A protein surface that mixes greasy and charged groups poses a double problem: a binder must cover hydrocarbon while finding partners for the polar atoms it takes out of water. The target here, a bacterial STAS domain-containing protein, offered such a surface along two helical stretches and the loops that follow them.

Target sequence: MPTIFCVLGKQGSTMSIDTLALGSEISIRNIQPLYQKLLELLHRVDELILDAGELHKVDTAGAQLLYLFALSCDKRGLKLSWQQAQPAFIAQLTRLGIRIPTLDSDFEKETLNEDNPRS

Starting nanobody (VHH) sequence: EVQLVESGGGLVQPGGSLTLSCAASGSISSFDRLAWYRQAPGKKRELVAGIREGGKTNYMDSVKGRFTISRDNAKNSVYLQMNSLRAEDTAVYYCAAFESNFPGTDYWGQGTLVTVSS

Predicted structure:
Amino acid sequence: MPTIFCVLGKQGSTMSIDTLALGSEISIRNIQPLYQKLLELLHRVDELILDAGELHKVDTAGAQLLYLFALSCDKRGLKLSWQQAQPAFIAQLTRLGIRIPTLDSDFEKETLNEDNPRS
Amino acid sequence: EVQLVESGGGLVQPGGSLTLSCAASGSISSFDRLAWYRQAPGKKRELVAGIREGGKTNYMDSVKGRFTISRDNAKNSVYLQMNSLRAEDTAVYYCAAFESNFPGTDYWGQGTLVTVSS
């Protein structure tokens, strides 16, 4: 490894990575601040880790925001990954019928090969 | 609405070079990211290189060091310099532009064919 890269925002000329903690709830009441933060990160970083360790409540608006953000990351080449997604959060997504590409596993063609277990 | 038109594709020998150009019908300064994708027959389209508004670039591993993406906002154009071409680089290459917001509109060109054959 000829160069040590850290999470420094855009100081380096090669890569920047950040982690965003999603908190305990994402809903219509707090969706605007989250959208603005996600938008900032979309422009600033090359890789983003979403920490869902405390997230246990999400409504339809929150789930749709995360879904659309994941699609935008994939289209733009931003690497998106998740950590510590809780069963309550996953259950909420299942109830809402929303599959977030990077959350289940890889965003690769494997999600396209499944029979869609949710529908 | 913006239209993207690729040019510069063609037949080239292994080890050769090509420059792809993508001309936009309007300003490209409002797009968060411009990118080149490629798709070989029967394969999924894959990101080759991207360039952000601020000039930061990213490349897929197999082209790093051989390909260079650049942009010229004054000419509303994005370029892909391809050096040391290999047979595996044979594909239709697409230019793409993505709006600053999400889920913004994404724009795609019709593609330009690059064939690398001995």

All structures were modelled, and every effect on binding was computed rather than measured. Residues are numbered sequentially along each chain, not by an antibody scheme. In each round, a script made swaps in the working design, the best nanobody so far, and the variant was compared with it.

## Round 1: Arg52 to His

The binder's Arg52, in CDR2, formed a salt bridge with target Asp46 and hydrogen bonds to the backbone of His43 and Val45. With histidine, the design ranked about the same, and the swap was not kept. His52 retained only the His43 bond, but the pose shifted and binder Asn58 settled against Asp46, perhaps offsetting the loss.

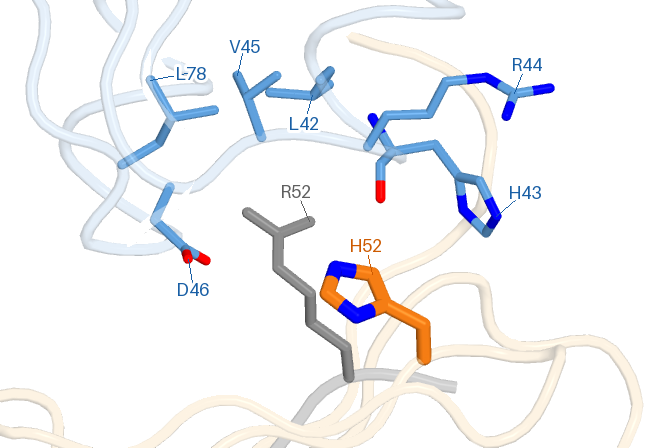
Arg52 to His near target His43, Val45 and Asp46, with the old side chain gray, the new one orange and target residues blue. The close-ups each come from a single predicted structure, whose polar contacts are dashed; the text follows the consensus of the predictions, so the two can differ.

## Round 2: Phe102 to Leu

Phe102, in the binder's CDR3, lay among target Tyr35, Leu38, Leu39, Leu42, Leu65, Phe69 and Ser72, with its backbone hydrogen-bonded to Tyr35. Leucine gave a poorer predicted binder. No reliable pose emerged, but a smaller hydrophobe may have underfilled this pocket.

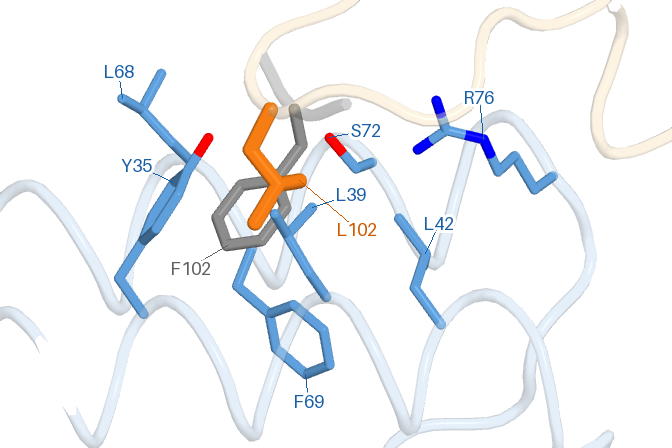
Phe102 to Leu among target Tyr35, Leu39, Leu42 and Phe69.

## Round 3: Phe102 to Asn

The same pocket-filling ring was swapped for a small amide. The variant ranked worse. Its placement was uncertain, though asparagine would probably find few polar partners among the target's leucines.

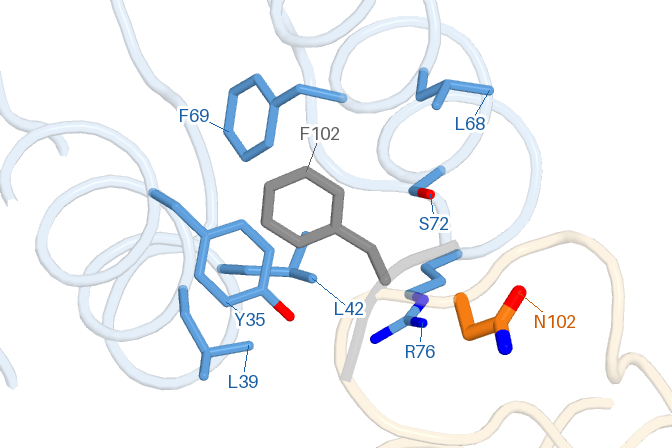
Phe102 to Asn, laid onto the earlier pose, near target Tyr35, Leu42 and Phe69.

## Round 4: Asn58 to His and Gly104 to Gln

Binder Asn58, in CDR2, had no lasting target contact, and Gly104, in CDR3, only grazed target Arg76. Together the swaps were expected to hurt. With no dependable pose, the contacts offered no explanation, and neither swap could be singled out.

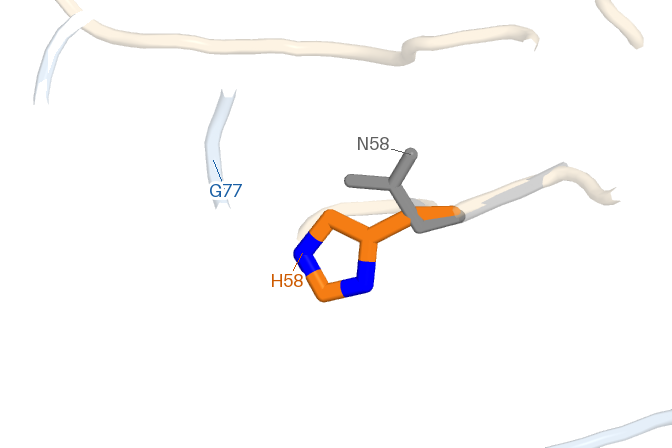
Asn58 to His, laid onto the earlier pose, beside target Gly77.

## Round 5: Asp106 to Trp

Asp106, in the binder's CDR3, formed a salt bridge with target Lys75. Tryptophan ranked worse. The geometry was unresolved, but trading a complementary charge for neutral bulk was a plausible cause.

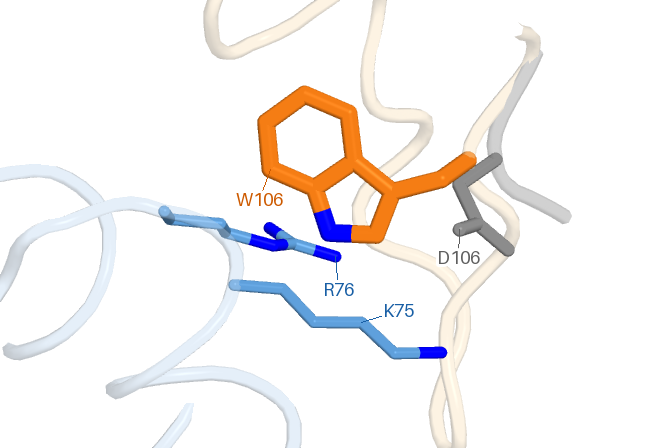
Asp106 to Trp, laid onto the earlier pose, near target Lys75 and Arg76.

## Round 6: Arg52 to Leu and Gly104 to Tyr

Binder Arg52 held target Asp46 and the nearby backbone, while binder Gly104 brushed target Arg76. The double variant was a poorer predicted binder and had no trustworthy pose. Since histidine had been tolerated at position 52, crowding at 104 was one possibility, but leucine's inability to hydrogen-bond through its side chain was another.

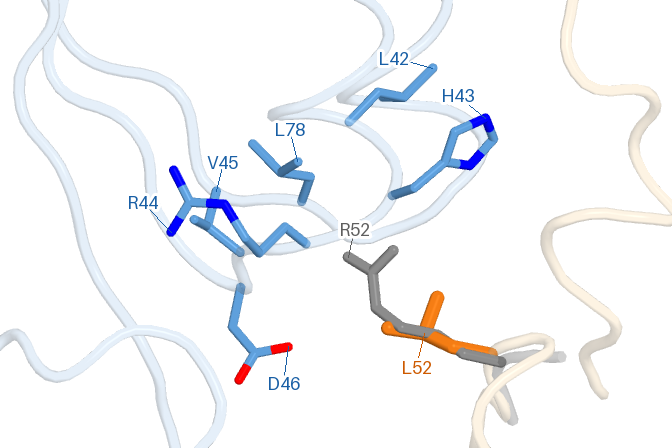
Arg52 to Leu, laid onto the earlier pose, near target His43, Val45 and Asp46.

## Round 7: Phe98 to Asp

The binder's Phe98, in CDR3, rested against target Lys75 and Arg76. Aspartate was expected to hurt, despite its complementary charge. No pose was clear, but a ring covering the hydrocarbon stems of these residues may have been worth more than a short carboxylate.

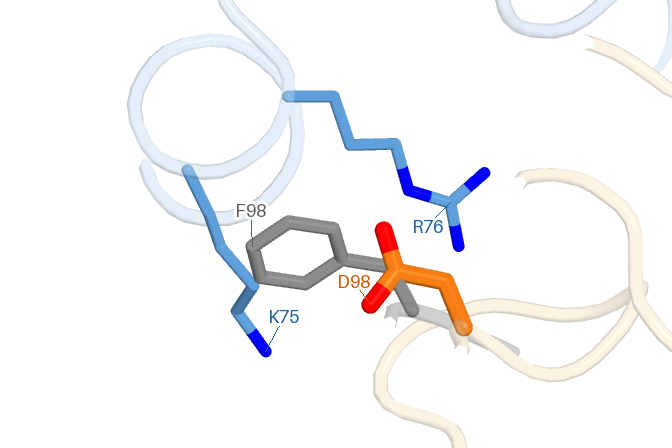
Phe98 to Asp beside target Lys75 and Arg76.

## Round 8: Lys56 to Arg

Binder Lys56, in CDR2, made a salt bridge with target Asp46. Arginine ranked better and entered the working design. In a shifted pose, it kept the bridge and added a hydrogen bond to the backbone of target Arg44. Its broad guanidinium group probably served both partners more easily than a single amine could.

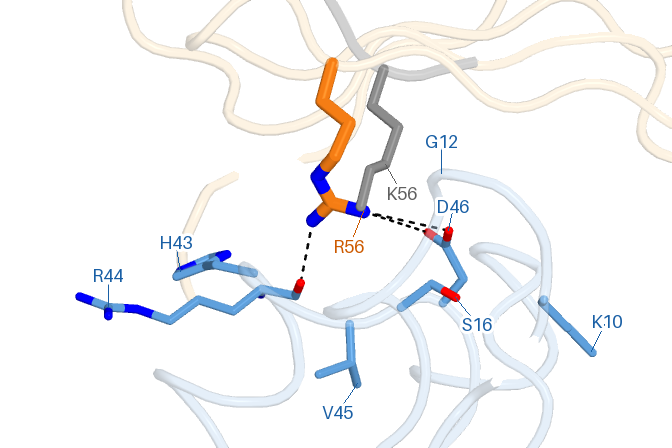
Lys56 to Arg near target His43, Arg44 and Asp46.

## Round 9: Phe102 to Lys

Lysine replaced the binder ring lodged between the target helices, against Tyr35, Phe69 and the leucines. The result ranked far worse. No convincing pose was found, but burying a charge in this nonpolar pocket would likely be costly.

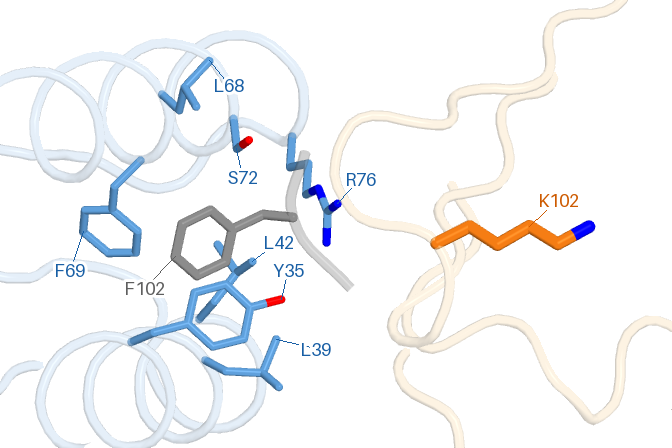
Phe102 to Lys, laid onto the earlier pose, among target Tyr35, Leu42 and Phe69.

## Round 10: Asn58 to Tyr

Binder Asn58 still lacked a steady partner. Tyrosine left the ranking essentially unchanged and was not adopted. The pose shifted, Tyr58 bonded to the backbone of target Arg76, and binder Asp32 gained a salt bridge to that arginine. These gains may have been cancelled as binder Arg33, Arg56 and Phe102 lost contacts with target Leu42, Arg44 and Ser72, respectively.

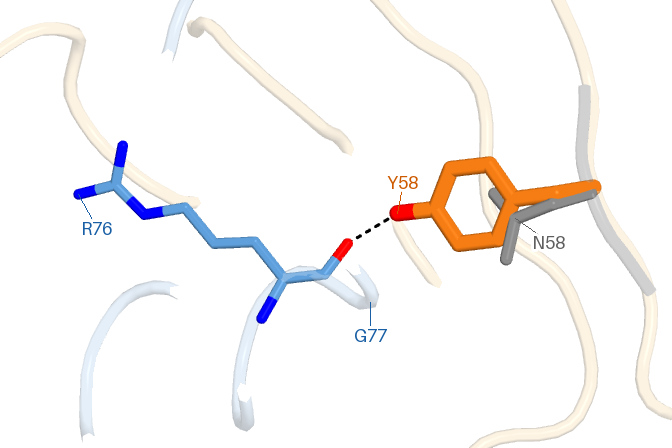
Asn58 to Tyr near target Arg76 and Gly77, with the old binder laid onto the new pose.

## Round 11: Phe98 to Asp

This swap recurred with binder Arg56 in place and Phe98 still lying against target Lys75 and Arg76. Again it ranked worse and gave no reliable pose, consistent with a preference for packing over added charge here.

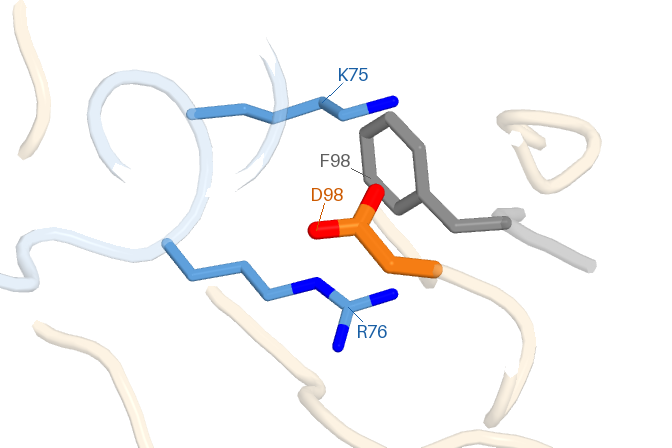
Phe98 to Asp with target Lys75 and Arg76.

## Round 12: Ser100 to Ala

Ser100, in the binder's CDR3, hydrogen-bonded through its backbone to target His43. Alanine was predicted to make little difference, so serine stayed. The bond survived, presumably because it needed no side chain. Elsewhere, binder Asp32 gained a salt bridge to target Arg76, and binder Arg33 lost its bond to target Leu42.

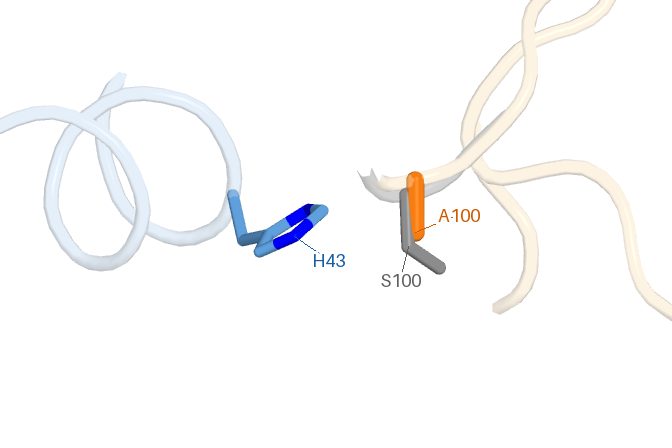
Ser100 to Ala beside target His43.

## Round 13: Arg33 to Leu and Arg52 to Val

Binder Arg33, in CDR1, leaned on target Arg76 and bonded to the backbone of Leu42 and Arg76. Binder Arg52 paired with target Asp46 and bonded to the backbone of Leu42, His43 and Val45. Replacing both gave a far poorer predicted binder, with no settled pose. Aliphatic side chains cannot supply this polar network, a likely reason, although each swap's share was unknown.

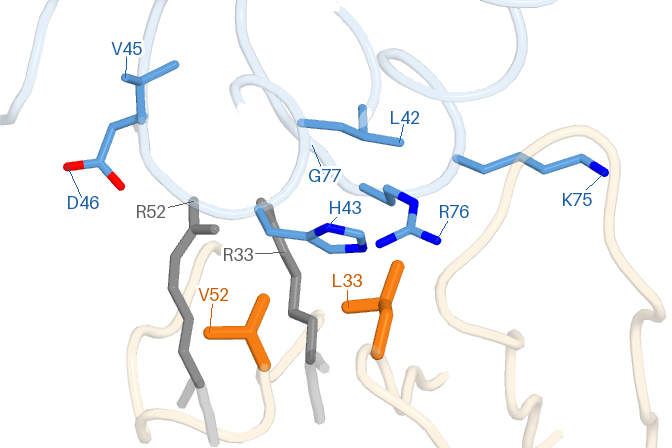
Arg33 to Leu and Arg52 to Val near target Leu42, His43, Asp46 and Arg76.

## Round 14: Asp32 to Glu

In the working design, Asp32 of CDR1 touched and hydrogen-bonded to target His43. Glutamate was expected to help and was carried forward. It stayed against His43 but traded the hydrogen bond for a salt bridge with target Arg76. The extra methylene may have eased a pairing that aspartate made only in some designs.

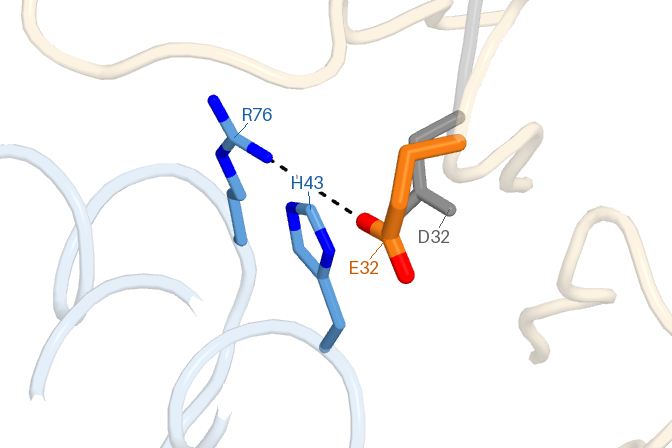
Asp32 to Glu near target His43 and Arg76.

## Round 15: Arg33 to Tyr and Gly54 to Ser

Binder Arg33 lay against target Arg76 and bonded to its backbone and that of Leu42, while Gly54, in CDR2, had no regular partner. The pair ranked better, and both swaps were kept.

Tyr33 preserved the Arg76 contacts but not the Leu42 bond, and Ser54 made no steady contact. Binder Arg52 lost its links to target His43, Val45 and Asp46 and approached the like-charged Arg76. Meanwhile, binder Arg56 gained a bond to the His43 backbone, and binder Asp106 pressed against target Lys75. These mixed changes did not clearly explain the gain, and neither swap could be credited alone.

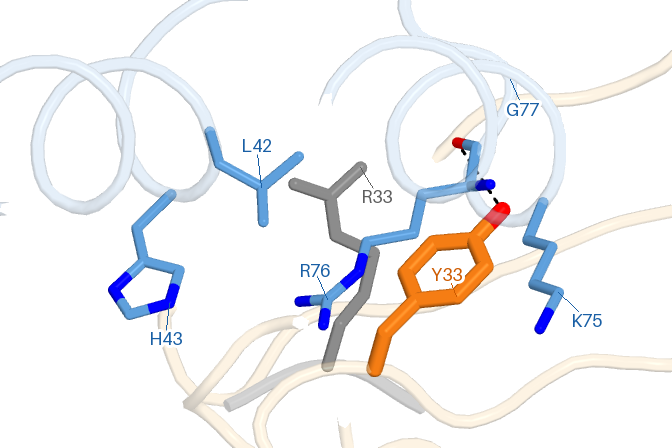
Arg33 to Tyr near target Leu42, Lys75 and Arg76.

## Round 16: Phe102 to Val

Binder Phe102 now touched target Leu68 as well as its original pocket partners. With valine, the design ranked far worse. The backbone bond to target Tyr35 persisted, but the side chain reached only Leu68 and Ser72. Binder Arg52 and Asn101 gained bonds to target Arg76, while binder Ser100 and Asp106 lost some contact. The largely vacated pocket was the likeliest cause.

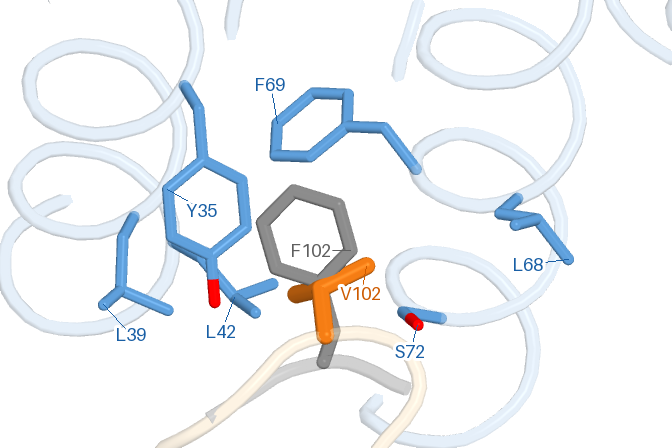
Phe102 to Val near target Tyr35, Leu68 and Ser72, with the old binder laid onto the new pose.

## Round 17: Ser100 to Ala

Binder Ser100 by now bonded to target His43 through both backbone and hydroxyl. Alanine ranked about level and was not retained. Only the backbone bond remained, suggesting that the hydroxyl added little.

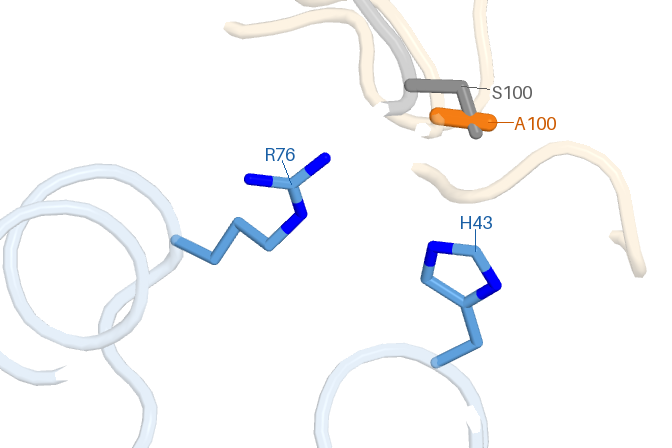
Ser100 to Ala near target His43 and Arg76.

## What the predictions favored

The best design combined Asp32 to Glu, Arg33 to Tyr, Gly54 to Ser and Lys56 to Arg. It was a far better predicted binder than the start, with a confidently modelled interface.

Final sequence: EVQLVESGGGLVQPGGSLTLSCAASGSISSFEYLAWYRQAPGKKRELVAGIRESGRTNYMDSVKGRFTISRDNAKNSVYLQMNSLRAEDTAVYYCAAFESNFPGTDYWGQGTLVTVSS

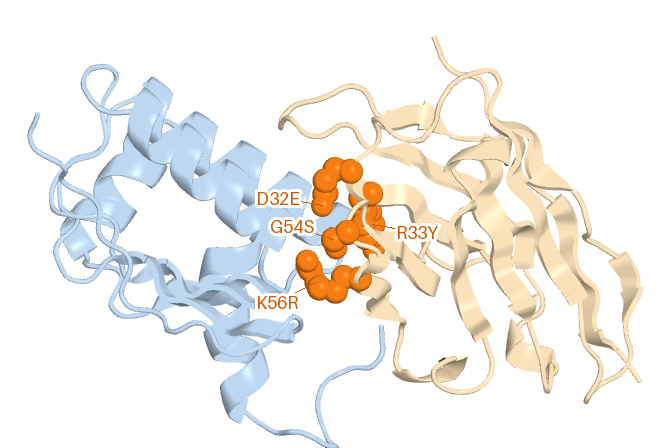
The final complex, with the target pale blue, the binder pale orange and side chains that differ from the start as orange spheres.

The predictions favored a large aromatic side chain at binder position 102, filling the pocket between the target helices. Phenylalanine outranked every replacement, although no other ring was tried. Around target Lys75 and Arg76, they favored acids at binder positions 32 and 106, with glutamate preferred at 32, and a packing ring at 98. Tyrosine suited position 33, at least alongside Ser54. At position 56, arginine was preferred to lysine and engaged both target Asp46 and the neighboring backbone.

Binder positions 52, 58 and 100 tolerated histidine, tyrosine and alanine, respectively, without clear gain. The predictions argued against smaller, polar or charged residues at 102, aspartate at 98, tryptophan at 106, and aliphatic residues at 33 and 52 together. Enlarging binder Gly104 was also suspect, but was never tested alone.